# Side-chain swaps in a minibinder against a Campylobacterales cysteine-rich protein

This site asks a binder to cover greasy leucine, methionine and aromatic side chains while also satisfying the acidic groups and exposed backbone among them. The target is a cysteine-rich small domain-containing protein from Campylobacterales, and the binder was a 64-residue helical miniprotein. All structures and effects here came from comparing computer predictions, and none was measured.

Target: MRYDEWLDEHQKKKEQILAKLQALDSKEIVEYFDYDNMVKKEKDFCLLYSMDKKCHDIKELNCFFCACPHFEFDDDGLANVEDKTLYSKCCINSKYGGVFEYNDAIHQDCTNCYIPHKKSYVKRNV

Starting binder: NMSEEDRKLLKRFVEEFLEEPEKFPPDLREALFRYIYYLQGGNHGPVMALEDELKEMMKEFVRQ

Each round made its swaps in the current lead, the best design up to that point, and was judged against it.

## Round 1: Phe17 to Tyr, Leu18 to Ala, Gln40 to Leu

Predicted affinity decreased sharply with these swaps, and the model could not place the binder reliably. Binder Phe17 and Leu18, in helix 1, had rested on target Met51. Binder Gln40, in helix 2, had lain against target Cys46, Leu47 and Leu48, hydrogen bonding to the Leu47 backbone.

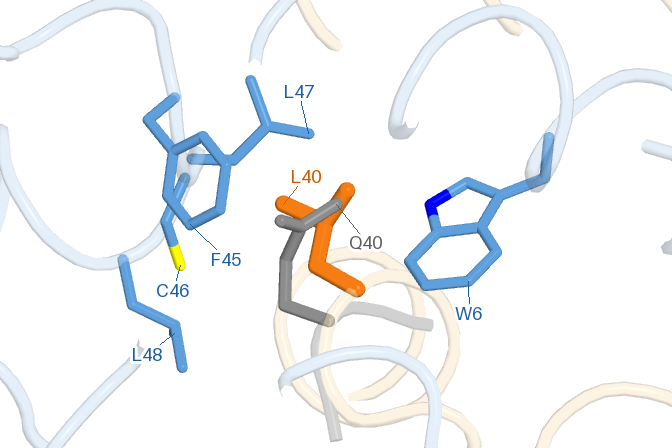
Gln40 to Leu, overlaid on the earlier pose near target Cys46, Leu47 and Leu48, with the old side chain gray, the new one orange and target residues blue. These views use one predicted model apiece and draw its polar contacts as dashes; the text goes by what most predictions agree on, which may be fewer bonds.

## Round 2: Asp52 to Asn

Changing Asp52 to Asn left predicted affinity about level. The helix 3 aspartate had hydrogen bonded to target Tyr102, which the amide only grazed, so that bond seemed dispensable here.

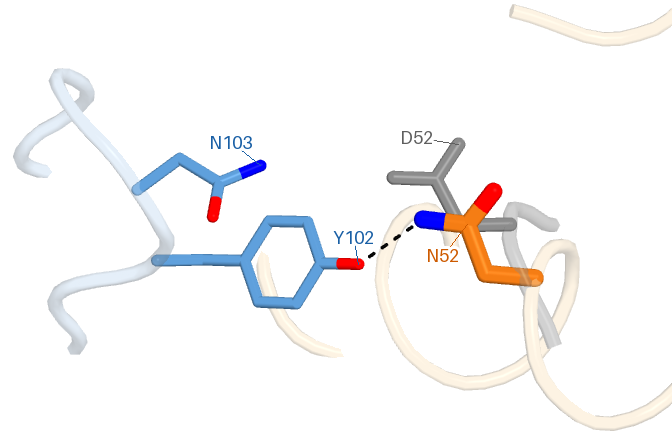
Asp52 to Asn beside target Tyr102 and Asn103.

## Round 3: Gln40 to Leu

Alone, Gln40 to Leu decreased predicted affinity and left the binding mode uncertain. Leucine suits greasy neighbours but cannot hydrogen bond to the target's Leu47 backbone, suggesting that this position needed a polar tip.

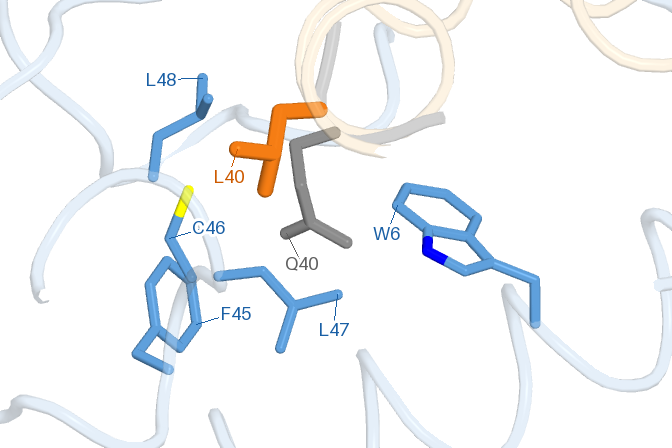
Gln40 to Leu, superimposed on the earlier pose near target Cys46, Leu47 and Leu48.

## Round 4: Tyr38 to Thr, Leu39 to Val, Gln40 to Trp

This helix 2 trio brought a large decrease in predicted affinity, with no dependable placement. Binder Tyr38 had brushed target Thr111, and Leu39 had leaned on target Trp6. Shortening both while crowding position 40 with an indole offered several possible causes.

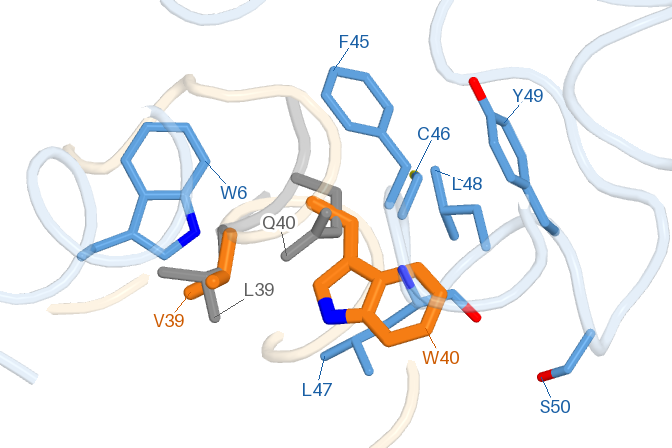
Gln40 to Trp and Leu39 to Val, overlaid on the earlier pose near target Trp6 and Leu47.

## Round 5: Arg7 to Tyr, Asn43 to Gln, Glu51 to Asn

Predicted affinity decreased, and the docking became uncertain. All three original binder residues had made polar links: Arg7 a salt bridge to target Glu5, the loop residue Asn43 hydrogen bonds to target Asp109, Thr111 and the Cys110 backbone, and Glu51 one to the target's Met1 backbone. Their contributions could not be separated.

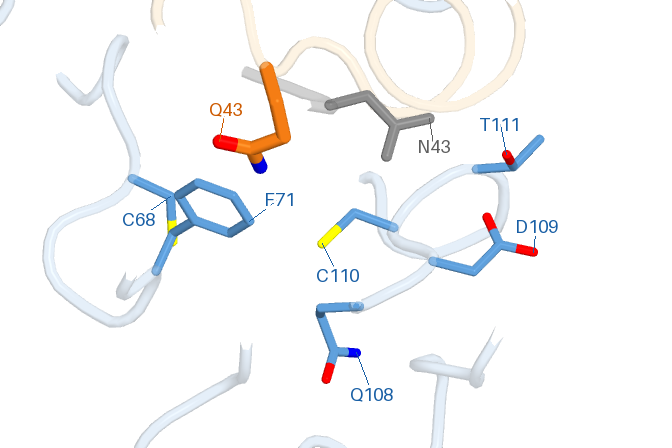
Asn43 to Gln near target Asp109, Cys110 and Thr111.

## Round 6: His44 to Phe

His44 to Phe made little difference to predicted affinity. At the start of helix 3, either ring nestled against target Tyr3, Trp6 and Phe73, so histidine's nitrogens appeared unnecessary. Binder Asn43 also gained packing with target Cys110.

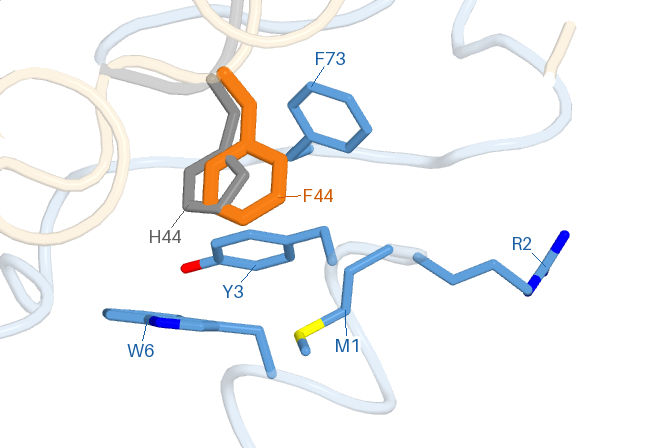
His44 to Phe among target Tyr3, Trp6 and Phe73.

## Round 7: Phe17 to Tyr

Predicted affinity held steady with Phe17 to Tyr, although the new ring only skimmed target Met51 and binder Phe33 lost touch with target Lys53. This swap alone therefore did not account for round 1.

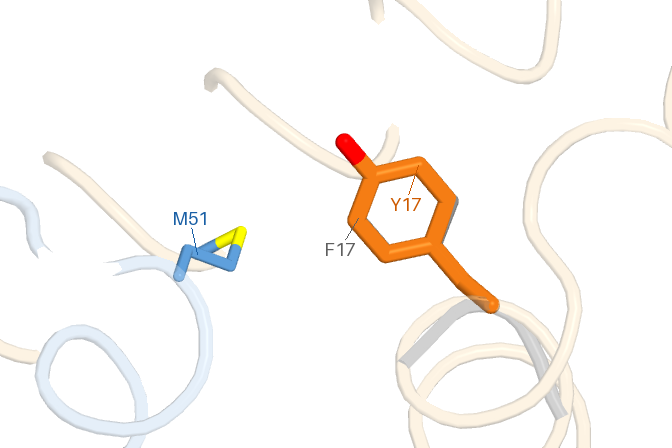
Phe17 to Tyr beside target Met51.

## Round 8: Asp52 to Gln

Asp52 to Gln left predicted affinity essentially unchanged. Like asparagine, glutamine made only glancing contact with target Tyr102, and binder His44 slipped off target Phe73. The starting design remained the current lead.

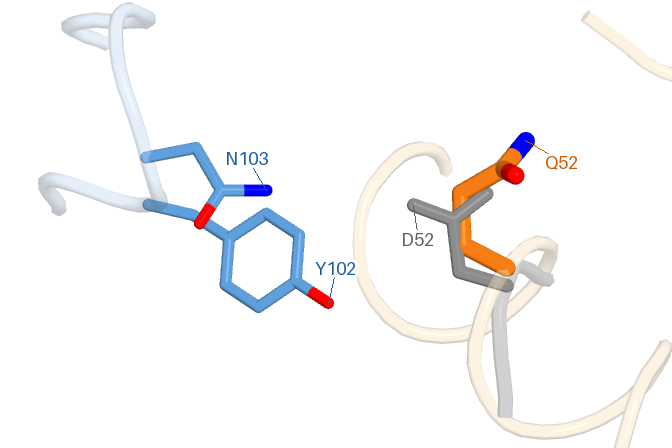
Asp52 to Gln beside target Tyr102 and Asn103.

## Round 9: Gln40 to Glu

With Gln40 to Glu, predicted affinity increased greatly, and this variant became the current lead. Glutamate kept the packing against target Cys46, Leu47 and Leu48, but the backbone hydrogen bond was not seen, so the contacts did not explain the gain. Possibly a carboxylate of glutamine's length suited the backbone NH groups where that target helix begins.

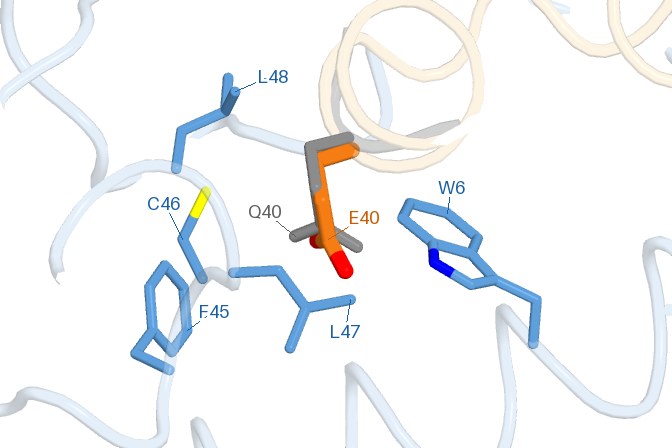
Gln40 to Glu against target Cys46, Leu47 and Leu48.

## Round 10: Asp52 to Trp

Asp52 to Trp decreased predicted affinity. The indole still lay against target Tyr102 but made no hydrogen bond. Since the amides had shed that bond harmlessly in the earlier lead, bulk may have contributed.

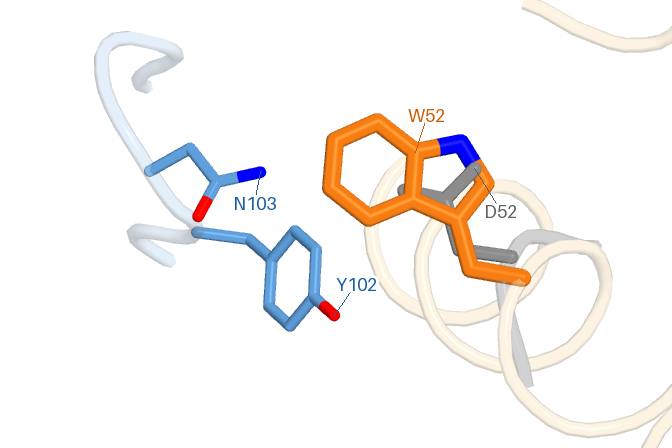
Asp52 to Trp beside target Tyr102 and Asn103.

## Round 11: Leu39 to Val, Glu40 to Asp, Met48 to Leu

A steep decrease in predicted affinity followed, and no trustworthy complex emerged. Binder Leu39 had covered target Trp6, and Met48, in helix 3, had met target His107. Aspartate kept the charge at position 40 but may have lacked the reach, though no swap was isolated.

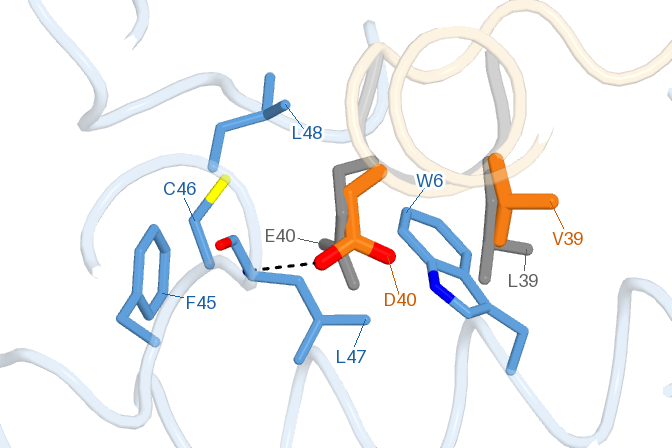
Glu40 to Asp and Leu39 to Val, laid over the earlier pose near target Trp6 and Leu47.

## Round 12: Met48 to Ile

Met48 to Ile increased predicted affinity and was carried forward. The side chain traded target His107 for Tyr102, while binder His44 lost contact with target Phe73. A compact, branched hydrocarbon may have fitted the tyrosine ring well.

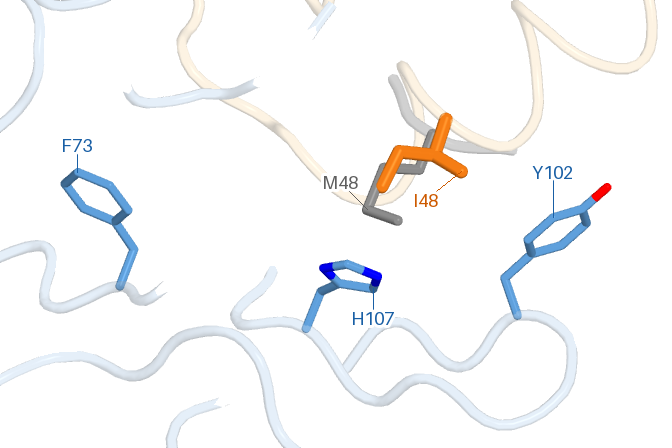
Met48 to Ile near target Phe73, Tyr102 and His107.

## Round 13: Gly45 to Ala, Ala49 to Phe, Val62 to Leu

These helix 3 swaps decreased predicted affinity substantially. Binder Ala45 pressed on target Phe100 and His107, which glycine had scarcely reached, and Phe49 met target Phe100 and Tyr102 as alanine had. Position 62 made no lasting contact either way. Binder Pro46 came off target Phe100, so the added bulk may have pushed the helix away.

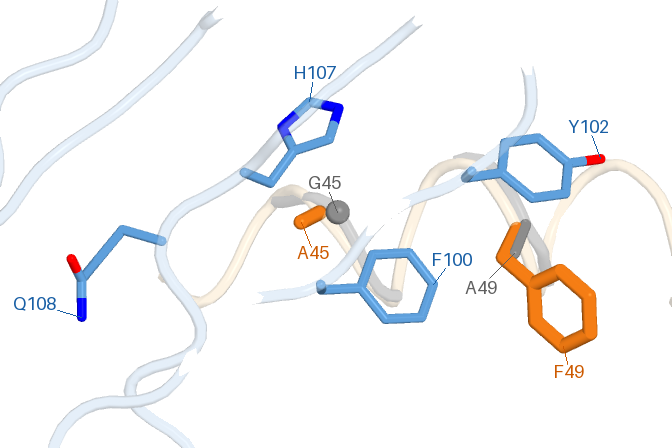
Ala49 to Phe and Gly45 to Ala against target Phe100, Tyr102 and His107.

## Round 14: Leu18 to Tyr, His44 to Arg, Pro46 to Lys

Predicted affinity decreased markedly. Binder Tyr18 kept target Leu47 but exchanged Met51 for Ser50. Binder Arg44 extended beyond target Tyr3 to Phe71 and Phe73 and bonded to the Met1 backbone, while Lys46 stayed on target Phe100 and formed a salt bridge with Asp109. These gains left the result unexplained, though uncovering target Met51 or placing a charge among the rings may have been costly.

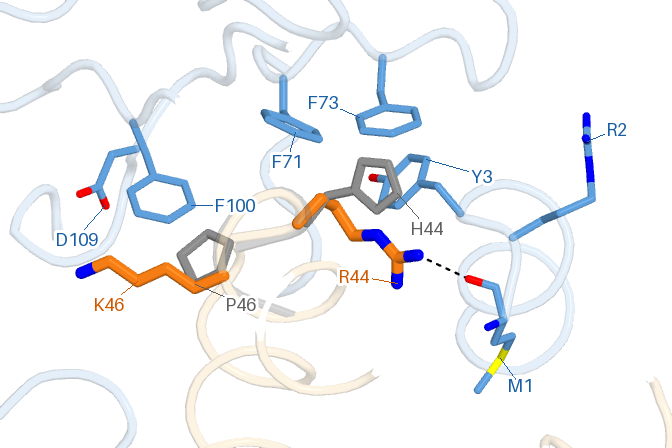
His44 to Arg and Pro46 to Lys near target Tyr3, Phe73, Phe100 and Asp109.

## Round 15: Arg7 to Tyr, Ile36 to Lys, Glu51 to Asp

The model gave a large decrease in predicted affinity and no reliable arrangement. Binder Ile36, in helix 2, had sat on target Leu47, Leu48 and Met51, a greasy patch where lysine was a plausible liability. Binder Arg7 had only just reached target Glu5, but shortening Glu51 also risked its bond to the target's Met1 backbone.

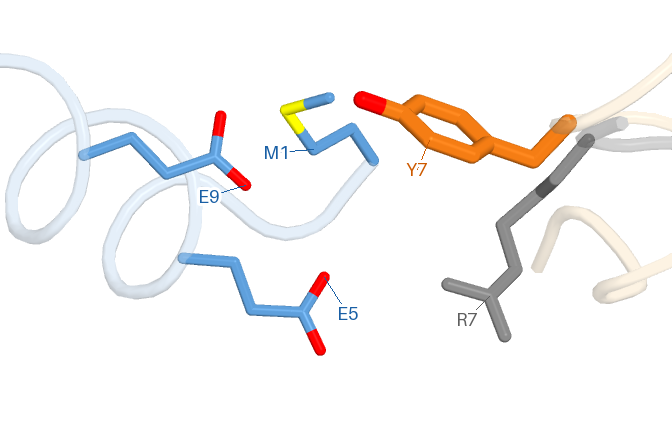
Arg7 to Tyr, superimposed on the earlier pose near target Met1, Glu5 and Glu9.

## Round 16: Asp52 to Glu

Lengthening Asp52 to Glu decreased predicted affinity. Packing on target Tyr102 replaced the hydrogen bond. Similarly sized glutamine had been tolerated, so the cause may have been a misplaced charge or the changed lead.

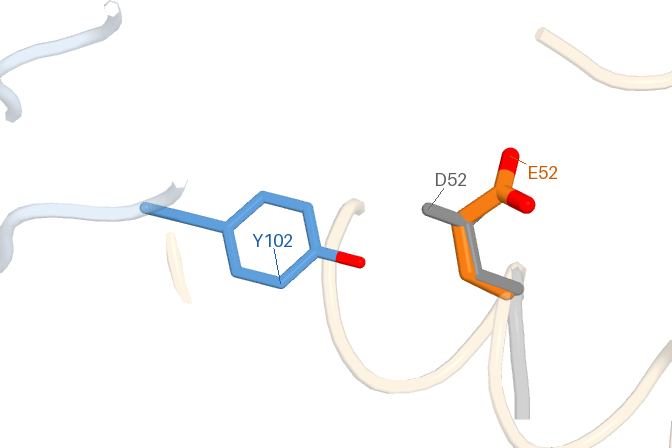
Asp52 to Glu beside target Tyr102.

## Round 17: Ile48 to Arg

Predicted affinity decreased with Ile48 to Arg. The arginine left target Tyr102 for Phe73, a salt bridge with Asp75 and a hydrogen bond to the Met1 backbone. Binder His44 gained aromatic contacts, but binder Glu51 lost its own bond to that backbone, perhaps displaced by the arginine.

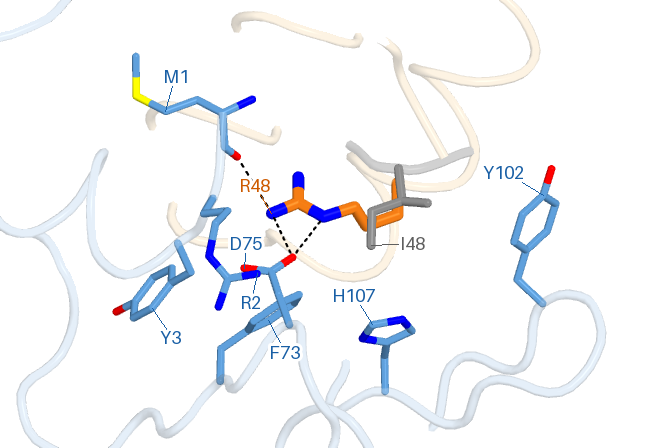
Ile48 to Arg near target Met1, Phe73, Asp75 and Tyr102.

## Round 18: His44 to Pro, Pro46 to Arg, Ile48 to Arg

Together these swaps increased predicted affinity, making a new current lead. Binder Pro44 touched target Tyr3, Phe71 and Phe73, where histidine had held only Tyr3, and proline generally suits a helix's first turn. Binder Arg46 kept target Phe100 and added a salt bridge to Asp109. Binder Arg48, unfavourable alone, now merely brushed target Tyr102. The gain probably arose at position 44, 46 or both, but neither swap was tested alone.

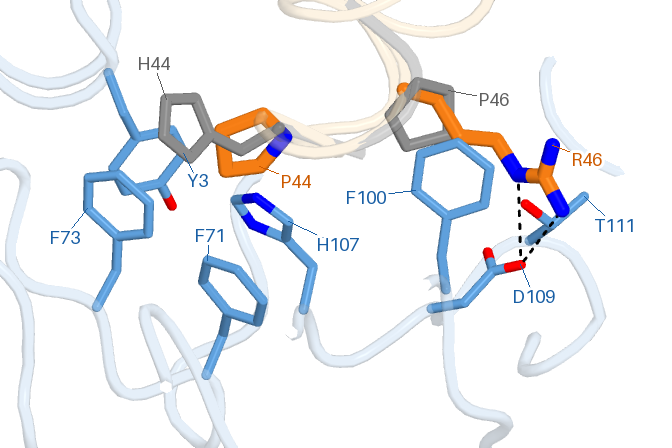
His44 to Pro and Pro46 to Arg near target Tyr3, Phe71, Phe73, Phe100 and Asp109.

## The best design

The round 18 design was best overall, with a confidently modelled interface and predicted affinity far above the start. It carried Gln40 to Glu, His44 to Pro, Pro46 to Arg and Met48 to Arg.

Final binder: NMSEEDRKLLKRFVEEFLEEPEKFPPDLREALFRYIYYLEGGNPGRVRALEDELKEMMKEFVRQ

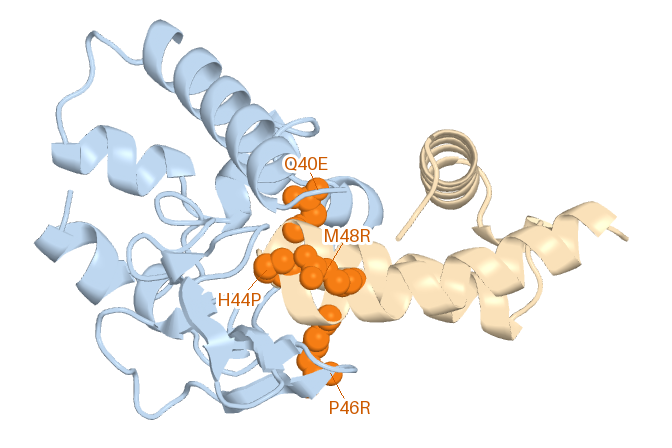
The final complex, with the target pale blue, the binder pale orange and side chains that differ from the start as orange spheres.

## What this target wants

The predictions most clearly favoured glutamate at binder position 40, which in the final model hydrogen bonded to the target's Leu47 backbone. Around it, hydrophobic binder residues 17, 18, 33 and 36 covered the target's Leu47, Leu48 and Met51 patch, and Leu39 covered target Trp6. Binder Tyr37, Asn43 and Glu51 supplied hydrogen bonds, and Arg7 paired with target Glu5.

Along helix 3, the predictions favoured proline at 44 against the target's aromatic cluster combined with arginine at 46 beside target Asp109. They also favoured keeping 45 and 49 small and retaining aspartate at 52, though these preferences rested partly on grouped swaps. At 48, isoleucine was the best single choice.

The predictions argued against leucine at 40, tryptophan or glutamate at 52, and arginine at 48 by itself. Less certainly, they disfavoured lysine at 36 and shorter side chains at 39 and 40. Extra contacts, even salt bridges, did not guarantee higher predicted affinity.